# Mutational analysis of a minibinder against a GyrI-like protein

The target was a GyrI-like domain-containing protein from *Aeromonas simiae*, possibly a single domain of it. Its site comprised strands bearing aromatic and aliphatic side chains, together with helices and loops that mixed nonpolar and charged residues.

Target sequence: MEIITLPERTVLAQTHTLTLALAEVGLRSATTCPALEQLARQLGLTIDGPWQFVAEGLPERADHPFTLRICLPVQGEHPALTRLPACRCARRLYQGPLNALFEQGYSPLLAAIRAEGRPLIGESREVYHHWAGPDSPDNRIEIQFVLA

Starting binder sequence: MKYSLDEIAKILNKILDKAMEEFDEEDEKYGGKKKKKKPSEYVYMGLIEFYAILLIALLLLEDDEFIEFFMN

The two are predicted to dock like this:
Amino acid sequence: MEIITLPERTVLAQTHTLTLALAEVGLRSATTCPALEQLARQLGLTIDGPWQFVAEGLPERADHPFTLRICLPVQGEHPALTRLPACRCARRLYQGPLNALFEQGYSPLLAAIRAEGRPLIGESREVYHHWAGPDSPDNRIEIQFVLA
Amino acid sequence: MKYSLDEIAKILNKILDKAMEEFDEEDEKYGGKKKKKKPSEYVYMGLIEFYAILLIALLLLEDDEFIEFFMN
Repeated sequence: MEIITLPERTVLAQTHTLTLALAEVGLRSATTCPALEQLARQLGLTIDGPWQFVAEGLPERADHPFTLRICLPVQGEHPALTRLPACRCARRLYQGPLNALFEQGYSPLLAAIRAEGRPLIGESREVYHHWAGPDSPDNRIEIQFVLA
Repeated sequence: MKYSLDEIAKILNKILDKAMEEFDEEDEKYGGKKKKKKPSEYVYMGLIEFYAILLIALLLLEDDEFIEFFMN
């Protein structure tokens, strides 16, 4: 586990309101990501970093809403750009296939956060440094929990 | 709480594997010609983050009935 302060980033983004009772997230991501890449090209923006998926909210029930913000980091200036805020986070880099991500990525990170007595504020971020397919040992996914 | 963090993580890995199998079947329905970028890759990213929020909610609520709701 690493505690770090992350800088603000300029992004093209789209926010989705979801609940744990609605499993639409795959289709929303499949629609949003290509649309954001196309928008970056249309606006003459340079993609300058990996995808970042930001989830916010603490759903206490299956129908309690939370947000997913799909962020594409870019360089350039345009009224459509927004900011991914600076934050202090606990992070862990996971390398491997997706079927071990929760046991080897998320579980150790959350155990370490709890062992240090750090409160979670209900925001998590995923940074997809490298994607080589769900079964690939070469995926590099950075998982982050925002700290107060 | 009935489930440990590691037990919940194992269950979430199984749920993710099943969701990926179901989405792979839909991807095959779109034919053999795929575009330069595969939309199904973005599906996995969304699913991972969705289940990360579920994991946080389950740990903070410590509610066995809520956990059982997602275990079917």

The 72-residue binder had three helices. The first lay against the target's helix around Phe102 and Ser107, the second crossed the strands, and the third met neighbouring loops. Every verdict on binding came from a prediction, and the structures were likewise computed rather than measured. Each candidate was made from the working design, the best found up to that point, and compared with it.

## 1. Ala57Ser + Glu62Asn

Binder Ala57 rested against target Pro59, and binder Glu62 formed a salt bridge with target Arg114. The mutations were expected to leave the complex about as stable as before, and were not kept. Ser57 hydrogen-bonded to the Pro59 backbone while Asn62 made no lasting contact, so gain and loss may have cancelled.

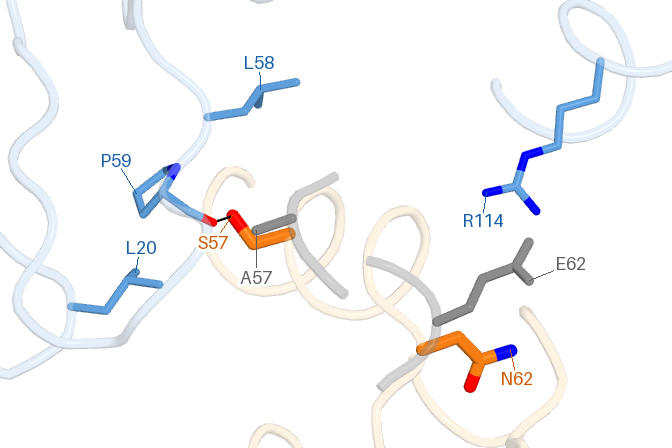
Ala57Ser + Glu62Asn, with old side chains in gray, new ones in orange, and target Leu20, Leu58, Pro59 and Arg114 in blue. Here and below, any dashes link polar atoms that lie close in one sampled model; the text follows the consensus of the predictions, so the two can differ.

## 2. Tyr44Ile + Leu61Tyr

In the second helix, Tyr44 touched target Leu98, Trp131 and Pro134, and Leu61 touched target Glu60. Predicted binding rose, and both mutations were carried forward. Ile44 gave up Leu98, whereas Tyr61 kept Glu60, reached target Leu58 and hydrogen-bonded to its backbone. Better anchoring on this loop was a plausible cause, although neither mutation was isolated.

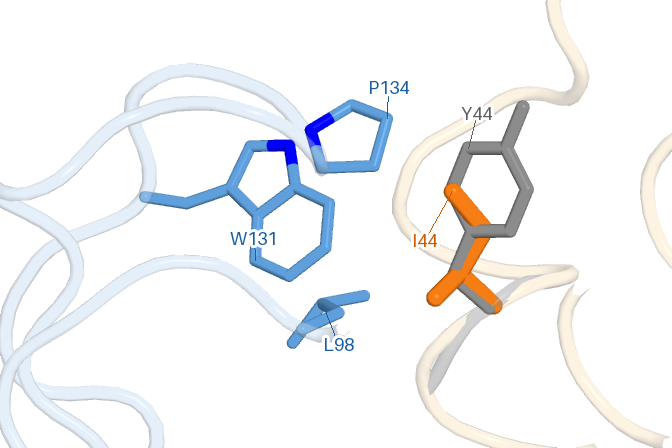
Tyr44Ile beside target Leu98, Trp131 and Pro134.

## 3. Met45Arg + Tyr61His

Binder Met45 sat among target Trp51, Phe53 and Tyr128, while Tyr61 held target Leu58 and Glu60. A large impairment was predicted, and the pair was discarded. No reliable pose emerged, but placing a charge in that aromatic pocket may have been costly.

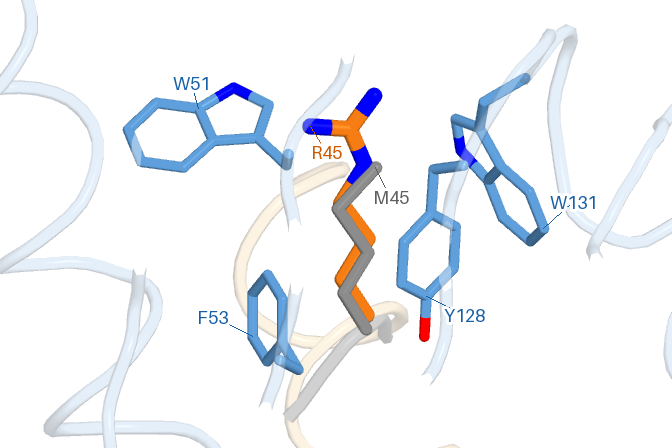
Met45Arg with target Trp51, Phe53, Tyr128 and Trp131.

## 4. Leu5Ile + Ile56Val

Leu5, in the first helix, contacted target Ser107, Leu110 and Ala111; Ile56, in the second, contacted target Leu58 and Phe145. The complex was expected to be essentially unchanged in strength, so the working design stood. Ile5 exchanged Leu110 for target Arg114, and Val56 picked up Leu110. These conservative mutations apparently just redistributed the packing.

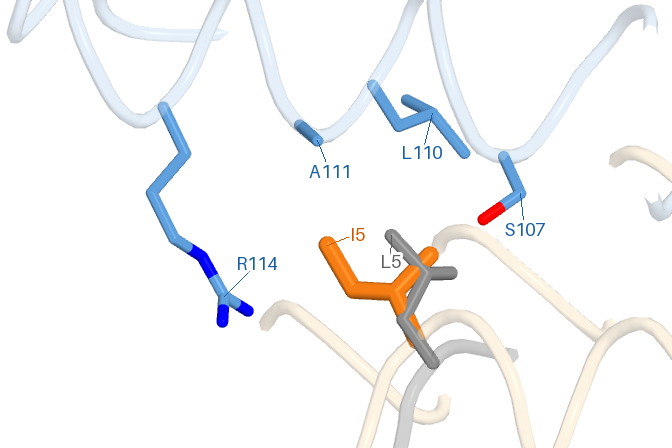
Leu5Ile beside target Ser107, Leu110, Ala111 and Arg114.

## 5. Leu5Ile + Glu41Arg

The same mutation of Leu5 was paired with a charge reversal at binder Glu41, which lay against target Trp131. Modelled binding rose sharply, and both were adopted. Ile5 retained the leucine's partners and added target Arg114, while Arg41 stayed on Trp131. The flat result of candidate 4 pointed to Arg41, perhaps through a cation–π interaction, although Ile56Val could have masked a benefit from Ile5.

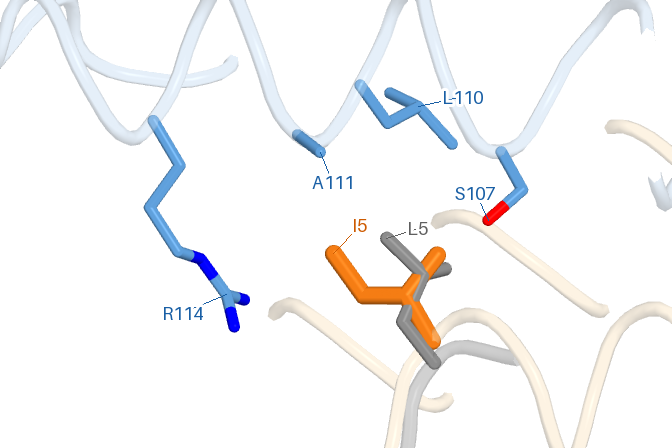
Leu5Ile with target Ser107, Leu110, Ala111 and Arg114.

## 6. Val43Tyr + Met45Arg

Binder Val43 touched target Gly26, and Met45 occupied the aromatic pocket. The prediction was a severe impairment, and neither mutation was kept. Tyr43 added target Leu27; Arg45 lost target Trp51 and hydrogen-bonded to the backbone of target Glu126. That bond probably could not repay the cost of stripping water from arginine.

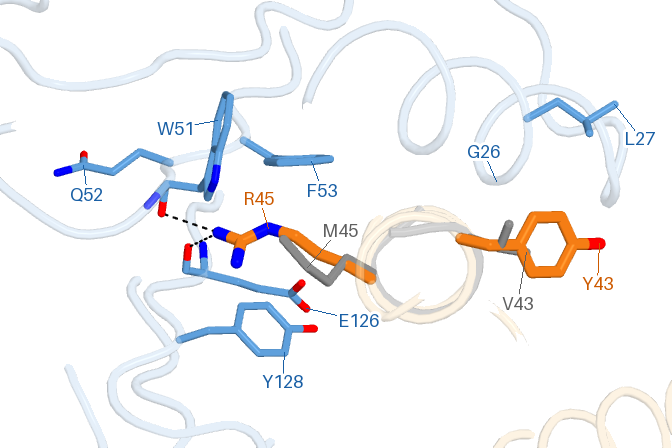
Val43Tyr + Met45Arg with target Gly26, Leu27, Trp51, Phe53, Glu126 and Tyr128.

## 7. Met45Thr + Phe66Asp

Met45 was mutated alongside binder Phe66, which met target Leu20 and Arg61 from the third helix. The pair was expected to weaken the complex greatly and was dropped. The binder could not be placed with confidence. Threonine may have been too short for the pocket, and aspartate too polar for Leu20.

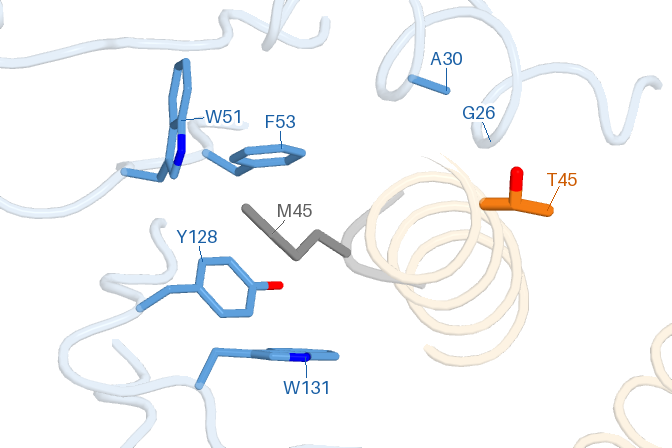
Met45Thr overlaid on the earlier design's pose, near target Trp51, Phe53, Tyr128 and Trp131.

## 8. Ile5Trp + Ile44Met

Binder Ile5 lay along the target helix from Ser107 to Arg114, and Ile44 touched target Trp131. Computed binding fell far below that of the working design, which was retained. Without a dependable pose, crowding of the helix by tryptophan remained a conjecture.

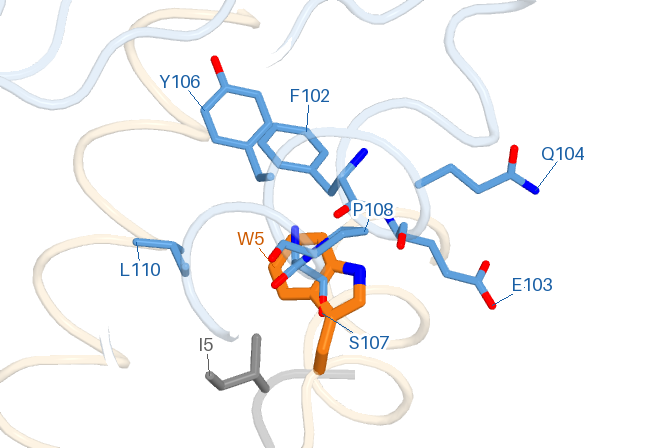
Ile5Trp overlaid on the earlier design's pose, near target Glu103, Tyr106, Ser107 and Leu110.

## 9. Val43Tyr + Leu59Val

In the second helix, Val43 contacted target Gly26 and Leu59 contacted target Leu110. The pair was predicted to be an improvement and entered the working design. Tyr43 spread over target Gly26, Leu27 and Ala30, and the Val59 backbone hydrogen-bonded to target Arg114. The small glycine and alanine plausibly left room for a ring, which further implicated Arg45 in the decline of candidate 6.

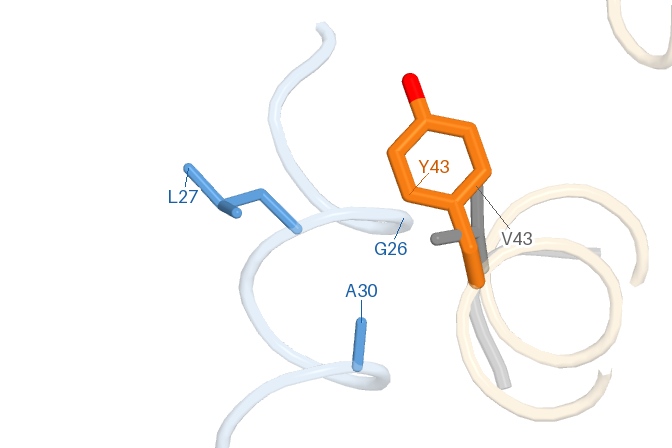
Val43Tyr beside target Gly26, Leu27 and Ala30.

## 10. Leu60Lys + Phe70Tyr

Binder Leu60 touched target Leu58, whereas Phe70 by then had no persistent partner. The mutations were expected to strengthen the complex, and both were kept. Lys60 preserved the Leu58 contact and reached target Leu120, hydrogen-bonding to its backbone; Tyr70 remained unengaged. Lysine, with its nonpolar stem and hydrogen-donating tip, seemed the likelier contributor, but was not tested alone.

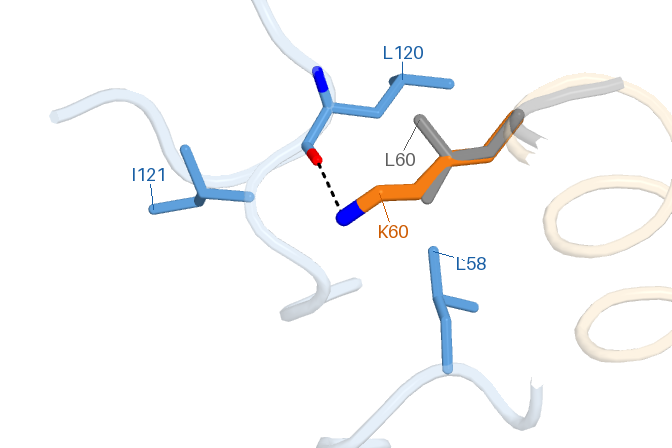
Leu60Lys with target Leu58, Leu120 and Ile121.

## 11. Ala52Gly + Phe66Leu

Binder Ala52 rested on target Tyr106, and binder Phe66 on target Leu20, Arg61 and Ala62. Predicted binding stayed level, and the working design stood. Gly52 only grazed target Phe102 and Tyr106, and Leu66 held no stable contact, suggesting that the lost packing had contributed little.

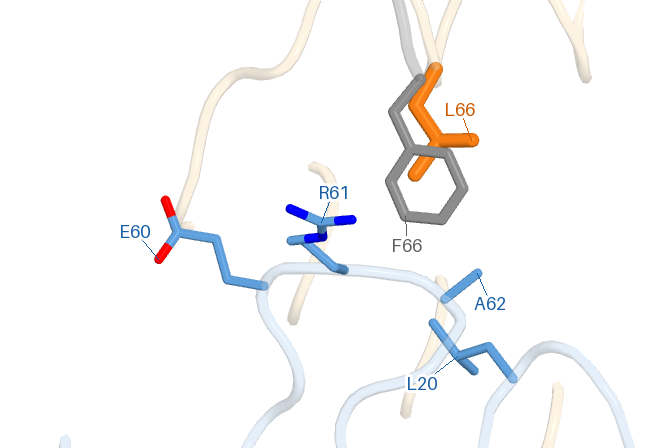
Phe66Leu with target Leu20, Glu60, Arg61 and Ala62.

## 12. Tyr43Glu + Tyr61His

Binder Tyr43 covered target Gly26, Leu27 and Ala30, and Tyr61 lay along target Leu58, Pro59 and Glu60. Modelling indicated a probable impairment, and the pair was set aside. Glu43 lost Leu27, while His61 traded packing against Pro59 for a hydrogen bond to its backbone. One or both surfaces seemingly preferred the broader tyrosine.

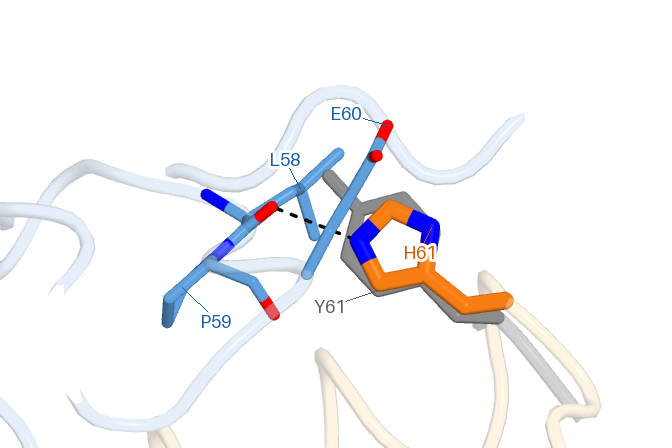
Tyr61His beside target Leu58, Pro59 and Glu60.

## 13. Met45Arg + Ile48Ala

Binder Met45 filled the aromatic pocket, and Ile48, a turn away, touched target Leu98, Leu101 and Trp131. The mutations were expected to weaken the complex severely and were rejected. No trustworthy pose was obtained, but adding charge while removing nonpolar bulk probably disrupted the core of the interface.

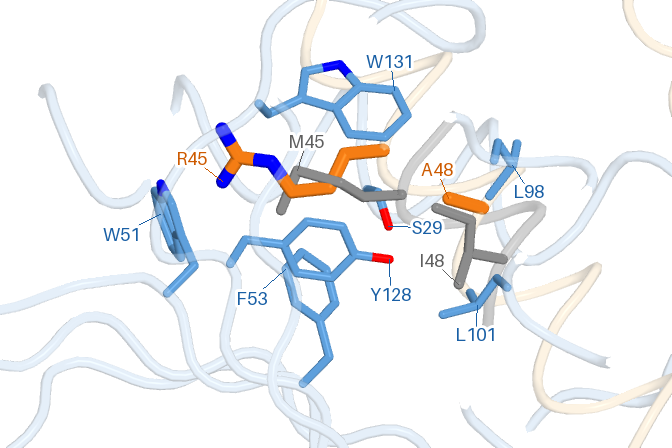
Met45Arg + Ile48Ala with target Trp51, Phe53, Leu98, Leu101, Tyr128 and Trp131.

## 14. Ile5Gly + Arg41Lys

Binder Ile5 contacted target Ser107, Leu110 and Ala111, and Arg41 contacted target Trp131. Modelled binding declined, and neither mutation was retained. Gly5 merely brushed Ser107, whereas Lys41 kept both the charge and the Trp131 contact. Glycine, which lacks a side chain and destabilizes helices, was the more plausible cause.

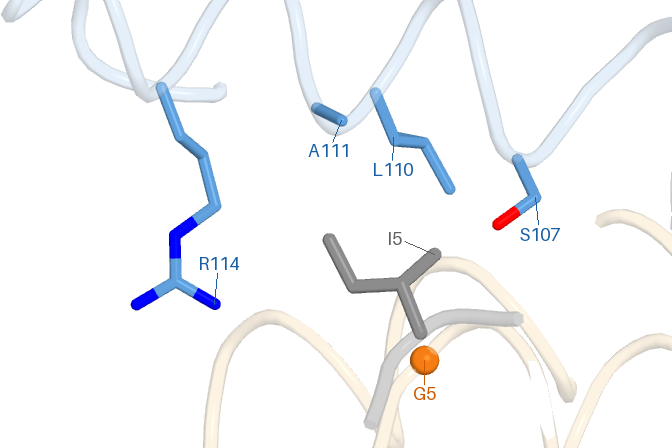
Ile5Gly with target Ser107, Leu110, Ala111 and Arg114.

## 15. Ile5Asn + Asn13Trp

Ile5, on the same target helix, was mutated with binder Asn13, which hydrogen-bonded to the backbones of target Asn99 and Phe102. A large impairment was predicted, and the pair was discarded. Asn5 scarcely reached the target, and Trp13 lay against target Leu98 and Asn99 without those bonds. Either loss could have contributed.

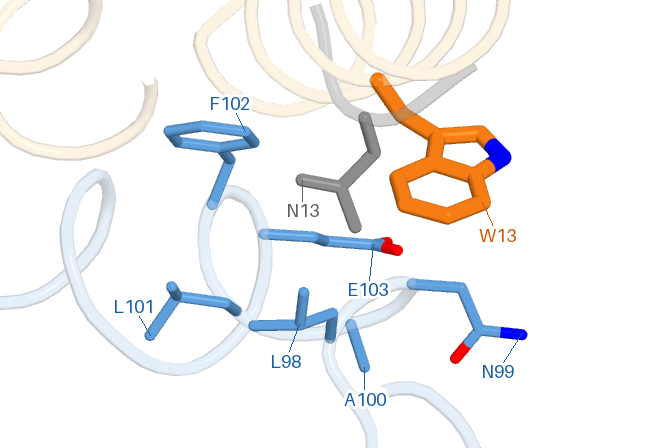
Asn13Trp beside the target segment from Leu98 to Glu103.

## 16. Lys10Glu + Leu12Glu

In the first helix, Lys10 formed a salt bridge with target Glu103, and Leu12 leaned on target Phe102. The mutations were expected to weaken the complex greatly and were not adopted. Glu10 brought a like charge near Glu103, and Glu12 set an acidic side chain against the Phe102 ring. Repulsion and desolvation were both likely costs.

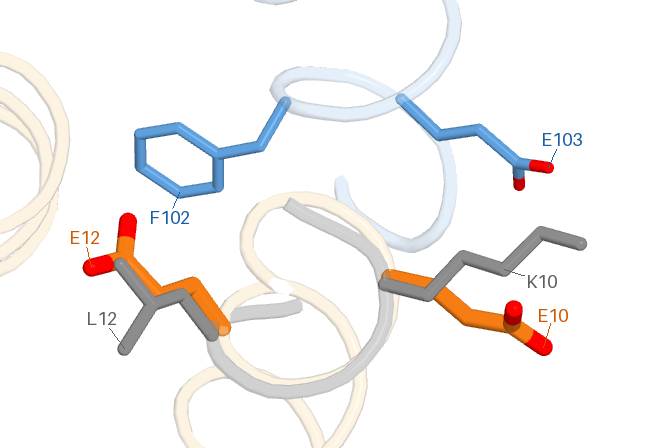
Lys10Glu + Leu12Glu with target Phe102 and Glu103.

## The final design and the preferences of the site

Candidate 10 was the best design overall, with predicted binding far above that of the start and a confidently modelled interface. It carried Leu5Ile + Glu41Arg + Val43Tyr + Tyr44Ile + Leu59Val + Leu60Lys + Leu61Tyr + Phe70Tyr.

Final binder sequence: MKYSIDEIAKILNKILDKAMEEFDEEDEKYGGKKKKKKPSRYYIMGLIEFYAILLIALVKYEDDEFIEFYMN

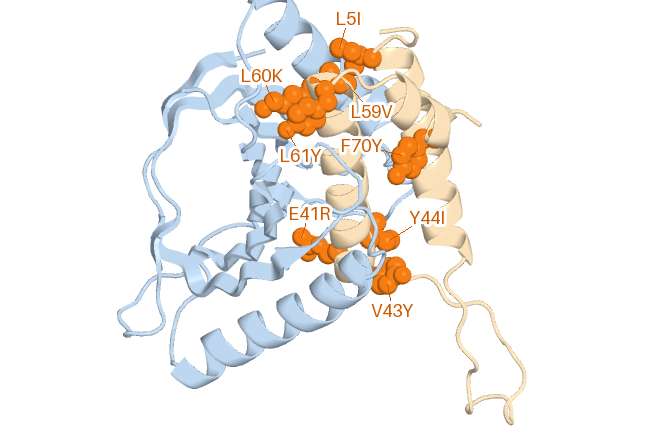
The final complex, with the target in pale blue, the binder in pale orange and side chains that differ from the start as orange spheres.

Because the mutations came in pairs, preferences at single positions remained inferences. The predictions favored a nonpolar core on the binder's second helix, with Met45 among target Trp51, Phe53 and Tyr128, and Ile48 against target Leu98 and Leu101. Around this core they favored arginine at binder position 41 beside target Trp131, tyrosine at 43 over target Gly26 and Ala30, and side chains at 60 and 61, lysine and tyrosine, that both packed against target loops and hydrogen-bonded to their backbones.

On the first helix, they favored a medium aliphatic residue at position 5, Lys10 opposite target Glu103, Leu12 on target Phe102, and Asn13 bonded to the target backbone. Smaller residues were tolerated at binder positions 52 and 66. The features to avoid, as far as the predictions showed, were charged or short polar residues at 45, truncation at 48, very small, polar or bulky residues at 5, a large ring at 13, and acidic side chains facing target Phe102 and Glu103.